# Designing a minibinder for the strand and helices of a MaoC-family domain

The surface this binder covers has two parts: an exposed β-strand, whose backbone offers hydrogen bonds, and a neighbouring helical patch with leucine, proline and tyrosine side chains. It belongs to a MaoC family dehydratase N-terminal domain-containing protein from Hyphomicrobiales. Every structure and outcome here is computed, and none comes from a laboratory measurement.

Target sequence: MDSVAERYAEEQRSRYRGAVTERVEAGRVRDYLLALESDLTDPSEPVPPLFLLSLGRNRRPHLNRLPGGTVNASDEFEFFGDVFIGEDITVKTELRSVEKKAGSSRDLYLITAEKLYHNAAGELVARRINSILRWD

Starting binder, 90 residues: EEEFEALLPDDDDDDDAEEEEVGFLVEIRPNTDDPSLRPEITFIVSPEELKETIKDIDELIRKLRRLLKRKRLDDGSVVLKIQPIAVRRR

Backbone model:
């Protein structure tokens, strides 16, 4: 692995340490629905799938302070199970790969990370695979 | 920062004319190997429409999961894929 790719890998691993467990709060689901101008749903129904993006975001973001740049390349979600208000969801983020890509003026690195969403019973309810392009 | 912000591949746009716009390619499909499942749902949305589109995506996923469960096809898993793309220049 070249030294730039290794530096990016360590950079990403330092941001994704540990698992984060969050309770699905009724107020947060309501705020999500209101922000989308959606009808409020019965609390006994599953939460909206993309509400899950709000979970596990308590990392220390400082991406805009890094040298070079980043852009989003892709985002893929798998939804395996329903999530309900009151559940505790554990989010684990893992670096999957750093791949060097040839760019027109500089080397680009495709960095792929995976988030796994487990409920309190240990069942995988969702998975997110996100890729970014990174350069110095 | 918004996770769905536009992708800008480079800065080779020196003109002051119309700029290339970034859109999002959205794909929603069953997460199964069963070849008998319905075709995937694919569409392109502008950044301005993204917020409104999120609630449509939520609804489509919920409907598709319900349909898959009624047909007893796996656990009703659904895939959502979102990619920034360049939209037509004139």
């Amino acid at each position: 692995m070249d030294s730039v790719a290794e530096r990016y890998a360590e950079e990403q691993r330092s941001r994704y340490r540990g698992a984060v467990t969050e309770r699905v709060e009724a107020g947060r689901v309501r705020d999500y629905l209101l922000a989308l101008e959606s009808d409020l749903t019965d609390p006994s129904e599953p939460v909206p799938p993309l509400f899950l993006l709000s979970l596990g975001r308590n990392r220390r973001p400082h991406l805009n302070r890094l040298p070079g740049g980043t852009v989003n390349a892709s985002d893929e979600f798998e939804f395996f199970g329903d999530v309900f208000i009151g559940e505790d969801i554990t989010v684990k983020t893992e670096l999957r790969s750093v791949e060097k890509k040839a760019g027109s003026s500089r080397d680009l690195y495709l960095i792929t990370a995976e988030k796994l969403y487990h409920n309190a019973a240990g069942e995988l309810v969702a998975r997110r695979i996100n890729s970014i392009l990174r350069w110095d | 920062e918004e996770e769905f912000e536009a992708l800008l591949p480079d800065d080779d746009d020196d003109d002051d004319a119309e700029e290339e716009e970034v859109g999002f390619l959205v794909e929603i499909r069953p997460n199964t190997d069963d070849p008998s499942l319905r075709p995937e749902i694919t569409f392109i949305v502008s950044p301005e429409e993204l917020k409104e589109t999120i609630k449509d995506i939520d609804e489509l996923i919920r409907k598709l999961r319900r349909l898959l469960k009624r047909k007893r096809l796996d656990d009703g898993s659904v895939v959502l894929k979102i990619q920034p793309i360049a939209v037509r220049r004139r």

The binder pairs its third strand with the target strand around Phe77 and lays its helix across target Tyr32, Leu36, Pro49 and Leu50. Each design makes two changes to the reference, the best design so far, and is compared with it. Changes always refer to binder residues.

## The binder's strand and helix

What happens with D58S and L80M, when binder Asp58 hydrogen-bonds to target Tyr32 and the Leu50 backbone, and binder Leu80 rests against target Leu50, Phe77 and Phe79? The pair is predicted to be severely damaging. Ser58 keeps only the backbone bond, giving up Tyr32 and its packing on Pro48 through Leu50, while Met80 loses Phe79. Serine may be too short to span this site, though either change could be responsible.

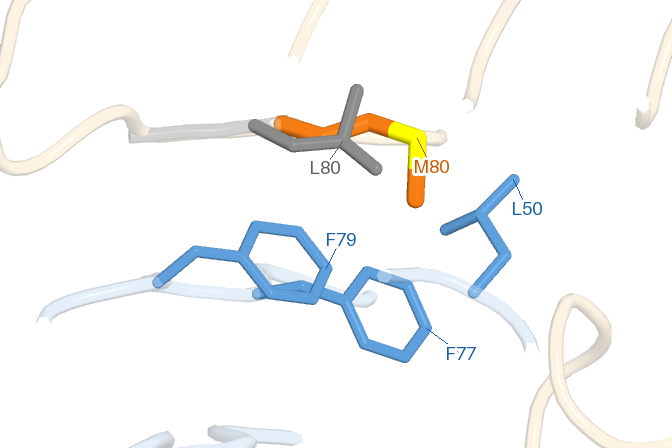
L80M beside target Leu50, Phe77 and Phe79, with the old side chain gray, the new one orange and target residues blue. Dashes in these pictures mark polar contacts in a single prediction; the text follows the consensus of the predictions, so the two can differ.

How about E3M and V78F, where Glu3 has no steady contact and Val78 pairs backbone to backbone with target Phe79? Heavy damage is predicted, and the binder no longer docks with any confidence. The phenyl ring is the likelier cause, since its bulk may crowd the strand pairing.

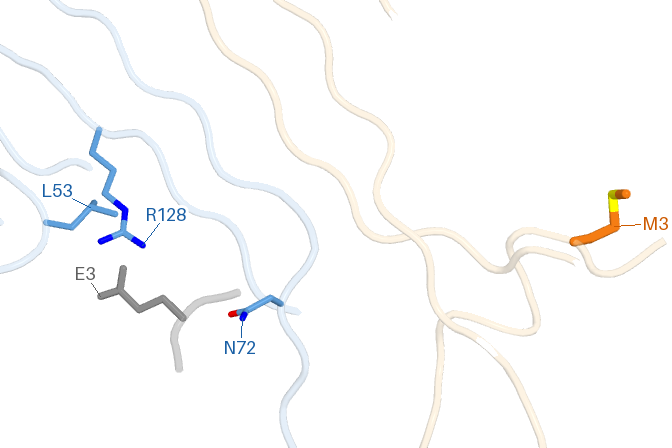
E3M laid onto the reference pose, near target Leu53, Asn72 and Arg128.

Is there room for I54F and V79Q, replacing an isoleucine on target Leu36 and Leu50 and a valine on target Glu76? Both are predicted to be tolerated, and the reference stands. Phe54 touches the same leucines, and Gln79 turns to target Glu78. These positions seem open enough to take larger side chains.

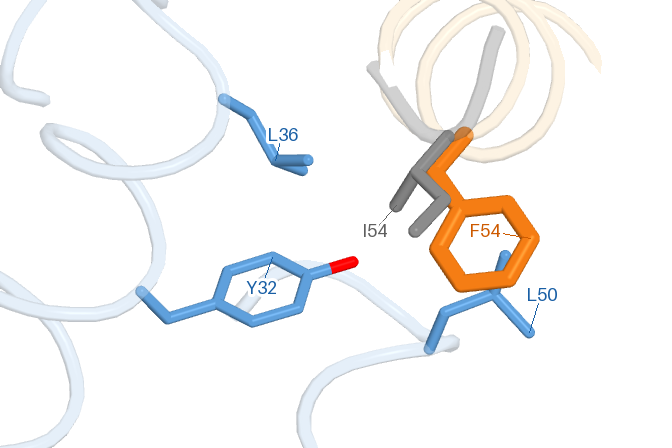
I54F with target Tyr32, Leu36 and Leu50.

What follows from E1Q and I61E, given that Glu1 makes no lasting contact and Ile61 lies on target Pro49 and Phe79? This design is predicted to be strongly damaging. The binder shifts, and Glu61 takes over the bonds to target Tyr32 and the Leu50 backbone, while Asp58 moves to target Ser38. A carboxylate probably fits poorly in the isoleucine's nonpolar site and seeks partners elsewhere.

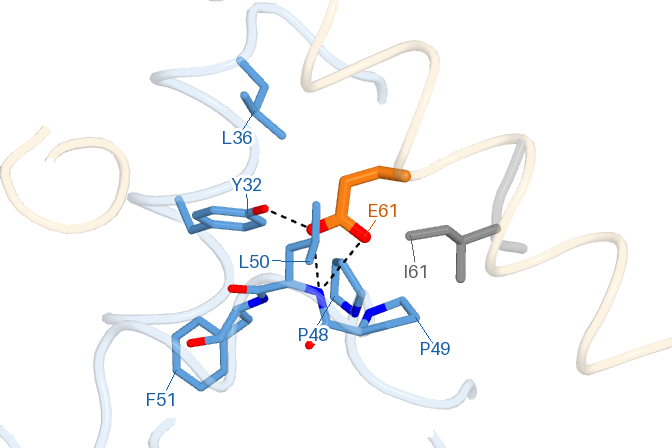
I61E with target Tyr32, Leu36, Pro49 and Leu50, the old binder laid onto the new pose.

## The binder's N-terminus and strand

Does it matter if E3V and F4V replace the free Glu3 and a phenylalanine that touches target Leu53? The prediction is that they are tolerated, without gain. Val3 now meets target Tyr32, Leu50 and Leu53 as Val4 lets go, so one hydrophobic contact appears to stand in for another.

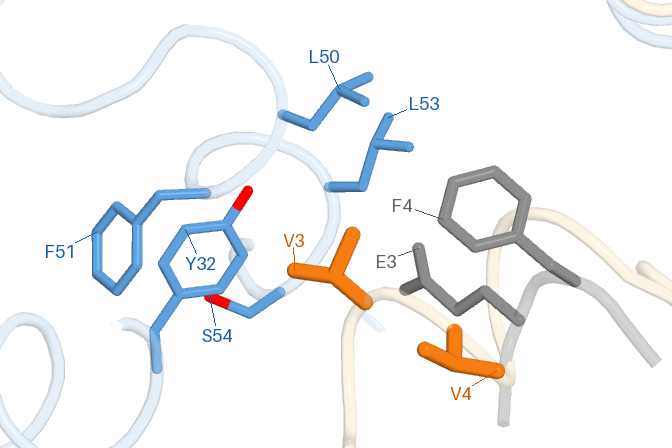
E3V and F4V near target Tyr32, Leu50 and Leu53, the old binder laid onto the new pose.

What of D75A, in a loop that grazes target Phe80, together with V78Y at the backbone pairing with target Phe79? The combination is predicted to be severely damaging, and no dependable pose emerges. Two different aromatic rings at position 78 now accompany this result, which suggests limited space there.

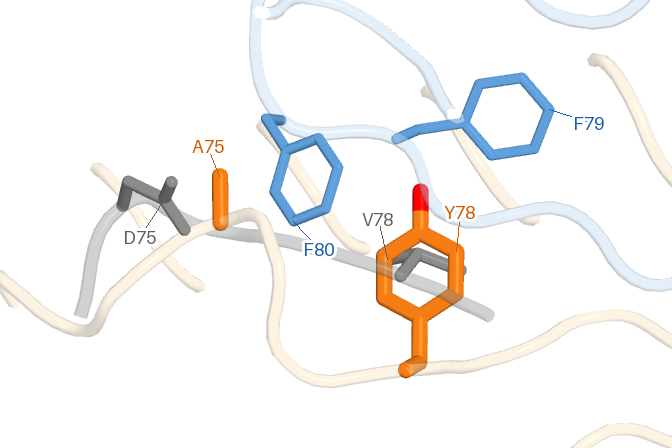
V78Y and D75A with target Phe79 and Phe80.

Can the binder take F4L and L80S, altering its contact with target Leu53 and the leucine among target Leu50, Phe77 and Phe79? The pair is predicted to be very damaging, with the docking left uncertain. Phe4 has already given way to valine at no net cost, so suspicion falls on serine, which is too small and polar to cover that hydrophobic patch.

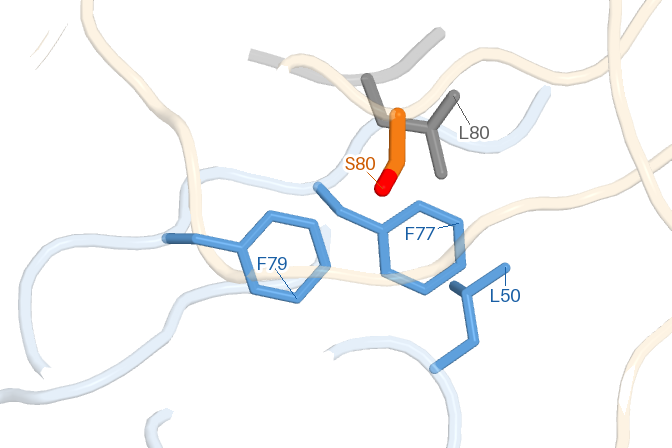
L80S laid onto the reference pose, with target Leu50, Phe77 and Phe79.

And if K51E replaces a lysine touching target Leu36, while L80R goes into that same patch? Again the changes are predicted to be severely damaging, and no reliable placement is found. Arginine would bring a charge among nonpolar groups, a plausible cause, although the charge reversal at position 51 may contribute.

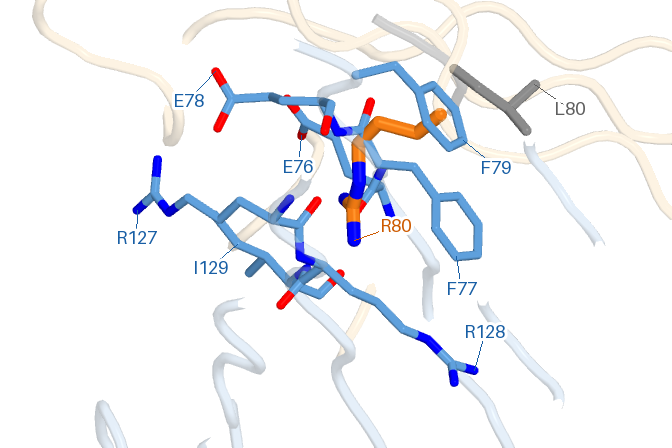
L80R laid onto the reference pose, near target Glu76, Phe77, Glu78 and Phe79.

## The helix at target Tyr32 and Leu36

What comes of D12S, at a loop residue with no steady contact, and D58N, at the aspartate bonded to target Tyr32 and the Leu50 backbone? The pair is predicted to be advantageous, and this design becomes the reference. Ser12 stays free, while Asn58 keeps both bonds and the packing on target Pro48 through Leu50. Elsewhere, binder Phe4 gains target Tyr32 and binder Leu7 gains target Phe77, though Leu80 loses target Phe79. A neutral amide may be cheaper to bury than a carboxylate of similar shape, but neither change is tested alone.

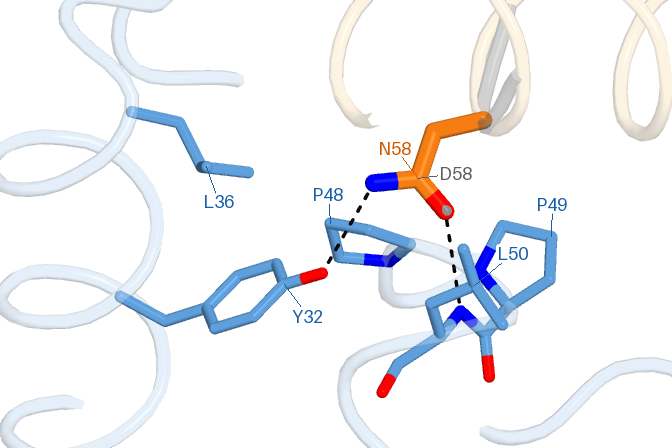
D58N with target Tyr32, Leu36, Pro48, Pro49 and Leu50.

How do E2R and I54V fare, where Glu2 is unengaged and Ile54 now touches only target Leu36? They are predicted to be tolerated and are not kept. The pose shifts, Arg2 brushes target Arg57, and Val54 still reaches Leu36. Position 54 seems to accept hydrophobic groups of quite different sizes.

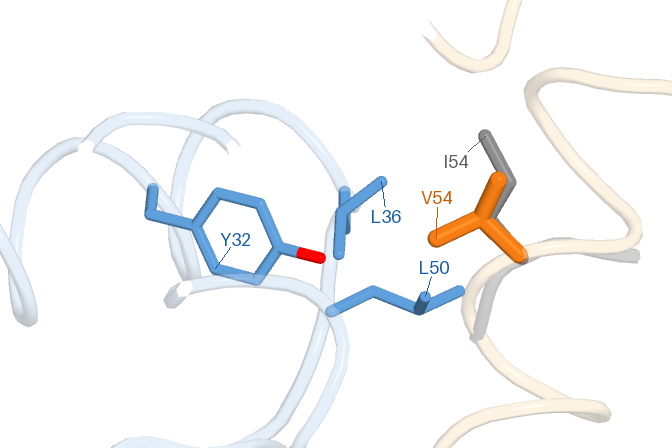
I54V with target Tyr32, Leu36 and Leu50.

## Along the paired strands

What do S77D and Q83L do, when Ser77 hydrogen-bonds to target Glu78 and touches Phe80, and Gln83 just reaches target Ala73? Together they are predicted to be highly damaging. In a shifted pose, Leu83 meets target Ser74, while Asp77 keeps Phe80 but loses Glu78. Trading a hydroxyl donor for a negative charge beside a glutamate probably brings repulsion.

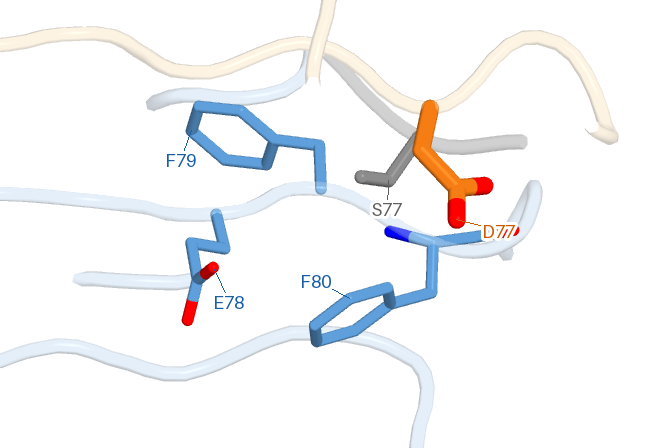
S77D with target Glu78, Phe79 and Phe80.

What about D75G, at a loop position now without steady contact, and P84N, at a proline resting on target Ala73? This design is predicted to be advantageous and takes over as the reference. Gly75 touches nothing, but Asn84 bonds to the target Asn72 backbone and pairs its own backbone with Ala73. Binder Lys81 and Val87 also reach target Glu76 and Ala73, while several contacts near the binder's N-terminus lapse. Proline lacks a backbone NH, so replacing it likely lets the strand pairing extend, though the glycine may help too.

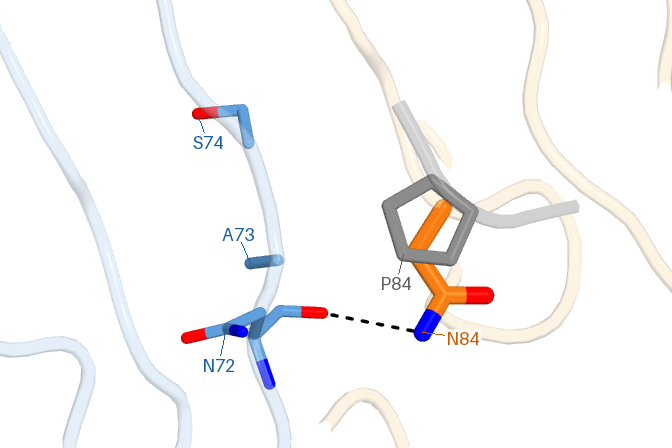
P84N with target Asn72, Ala73 and Ser74.

Do S12I and K81R make a difference, with Ser12 free and Lys81 lying against target Glu76? The prediction has them tolerated, leaving the reference in place. Ile12 finds no partner, and Arg81 forms a salt bridge with Glu76. Such a bridge may add little if water competes for both charges.

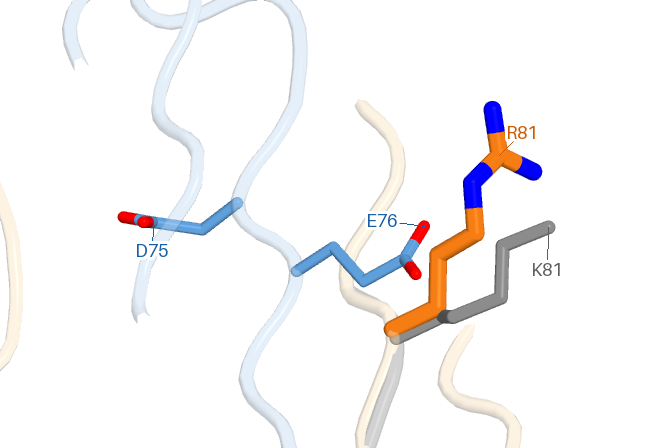
K81R with target Asp75 and Glu76.

## The rim of the interface

What happens when E3G alters the unengaged Glu3 and K69F replaces a lysine salt-bridged to target Asp82? Both are predicted to be tolerated, with no improvement. The pose moves, the Gly3 backbone bonds to target Asn72, and Phe69 makes no steady contact. The lost bridge seems dispensable, unless the new bond offsets it.

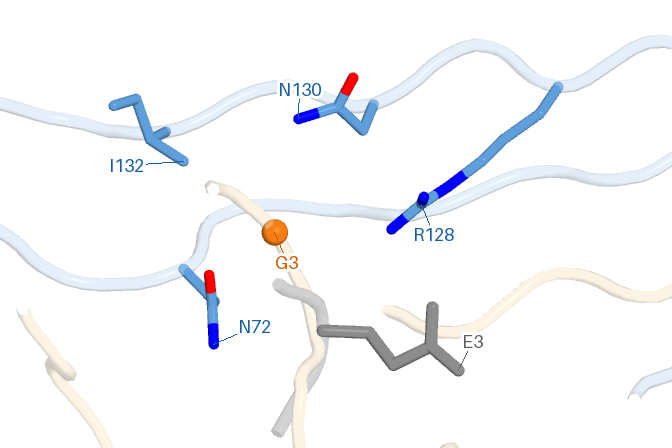
E3G near target Asn72, Arg128, Asn130 and Ile132, the old binder laid onto the new pose.

How does K81R, at the lysine on target Glu76, behave alongside D74N, at a free loop residue? This pairing is also predicted to be tolerated and is set aside. Asn74 stays free, and in a shifted pose Arg81 touches Glu76 without a salt bridge, which suggests that the bridge is marginal.

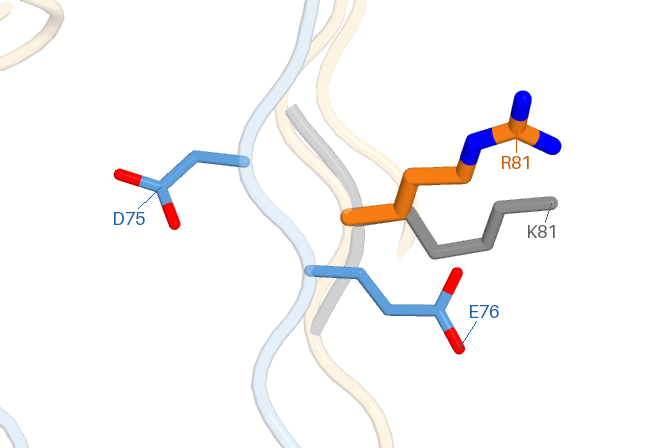
K81R with target Asp75 and Glu76.

What is the effect of R62M and Q83E, where Arg62 leans on target Pro49 and Gln83 skims target Ala73 and Ser74? Predicted binding is about unchanged, so they count as tolerated but are not adopted. Both new residues keep those contacts as the pose shifts. Position 62 probably works through its aliphatic stretch, which methionine also supplies.

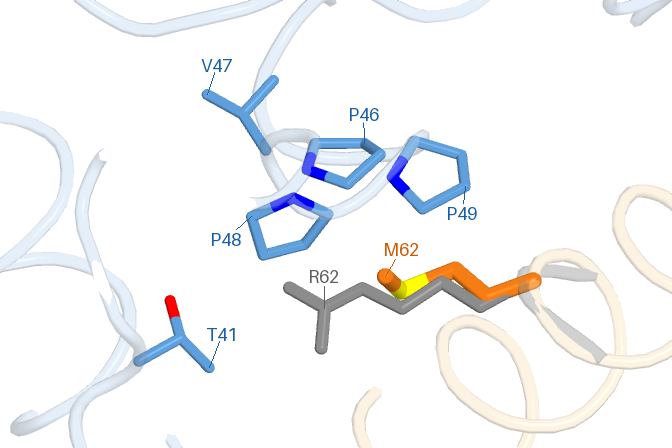
R62M with target Thr41, Pro46, Val47, Pro48 and Pro49.

## The centre of the interface

What results from K55Q and L80D, when Lys55 bonds to the target Glu37 backbone and touches Ser38, and Leu80 covers target Leu50 and Phe77? The changes are predicted to be severely damaging. The binder shifts, Gln55 keeps only Ser38, and Asp80 retains its backbone bond to Phe77 but loses its side-chain packing. Strand pairing apparently cannot make up for a charge in this hydrophobic site, though the lost Glu37 bond may count as well.

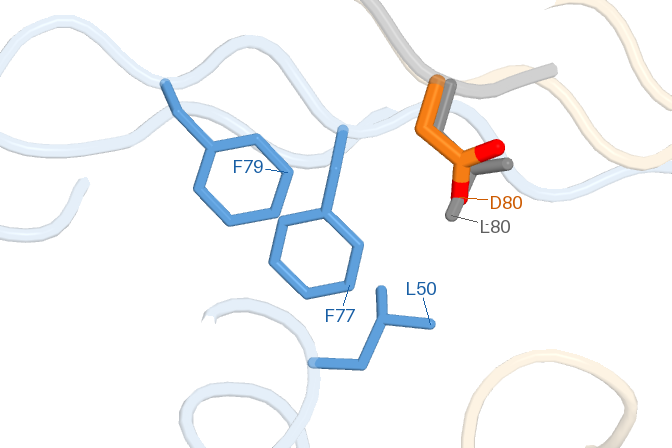
L80D with target Leu50, Phe77 and Phe79.

What if N58D restores the aspartate at target Tyr32 and Leu50, while R65E replaces an arginine that bonds to the target Phe80 backbone and salt-bridges Asp82? Here the pair is predicted to be deeply damaging. The helix slides, so that Glu65 takes the bonds to Tyr32 and Leu50 and Asp58 ends up on target Leu36. The starting design holds its place with Asp58, so repulsion between Glu65 and Asp82 is the likelier cause of the slide.

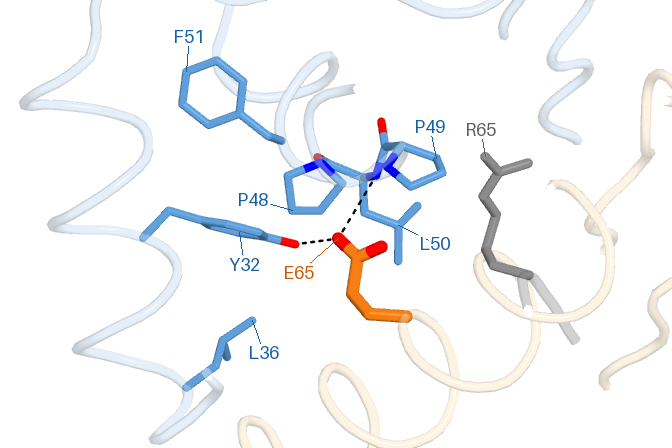
R65E with target Tyr32, Pro48, Pro49 and Leu50, the old binder laid onto the new pose.

How do I61V and Q83R compare, with Ile61 on target Pro49 and Phe79, and Gln83 in light contact with target Ala73 and Ser74? They are predicted to be plainly damaging, though not drastically so. Both new residues keep the same partners, while binder Asn84 and Val87 stop packing on Ala73. Valine may fill its site less well, or arginine may disturb the strand's end, but the contacts do not settle which.

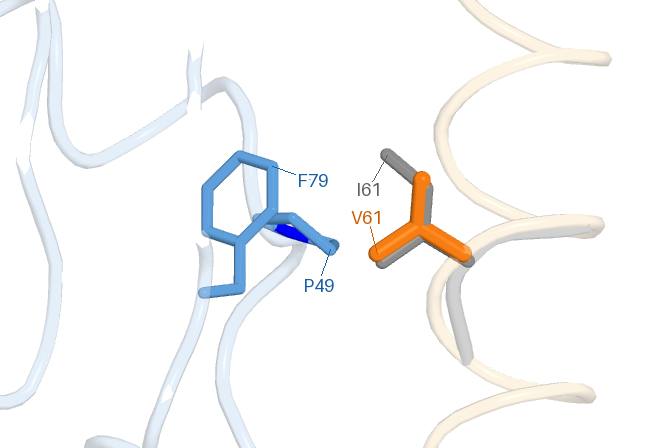
I61V with target Pro49 and Phe79.

## The assembled interface

The best design carries D12S, D58N, D75G and P84N. It is predicted to bind better than the starting design, and its interface is modelled with confidence.

Final binder: EEEFEALLPDDSDDDDAEEEEVGFLVEIRPNTDDPSLRPEITFIVSPEELKETIKDINELIRKLRRLLKRKRLDGGSVVLKIQNIAVRRR

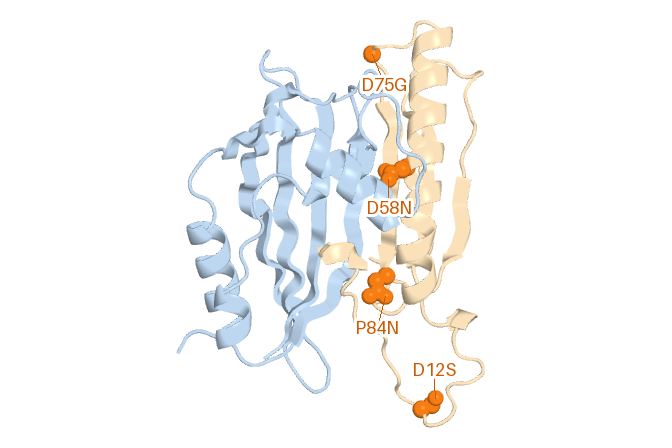
The final complex, with the target pale blue, the binder pale orange and side chains that differ from the start as orange spheres.

## What this target wants from a binder

The predictions favor a strand that pairs through binder positions 78, 80, 82 and 84 with target Phe79, Phe77, Asp75 and Ala73. They favor a compact valine at 78, leucine at 80 against target Leu50 and Phe77, and a residue with a backbone NH, here asparagine, at 84. Serine at 77 suits target Glu78.

On the helix, they favor asparagine at 58 for target Tyr32 and the Leu50 backbone, isoleucine at 61 over target Pro49 and Phe79, and arginine at 65 facing target Asp82. Position 54 accepts varied hydrophobic side chains, and positions 12, 62, 69, 79 and 81 appear more forgiving.

Because the changes come in pairs, each assignment is an inference. Within that limit, the predictions argue against aromatic rings at 78, polar or charged side chains at 80, serine at 58, and negative charges at 61, 65 and 77.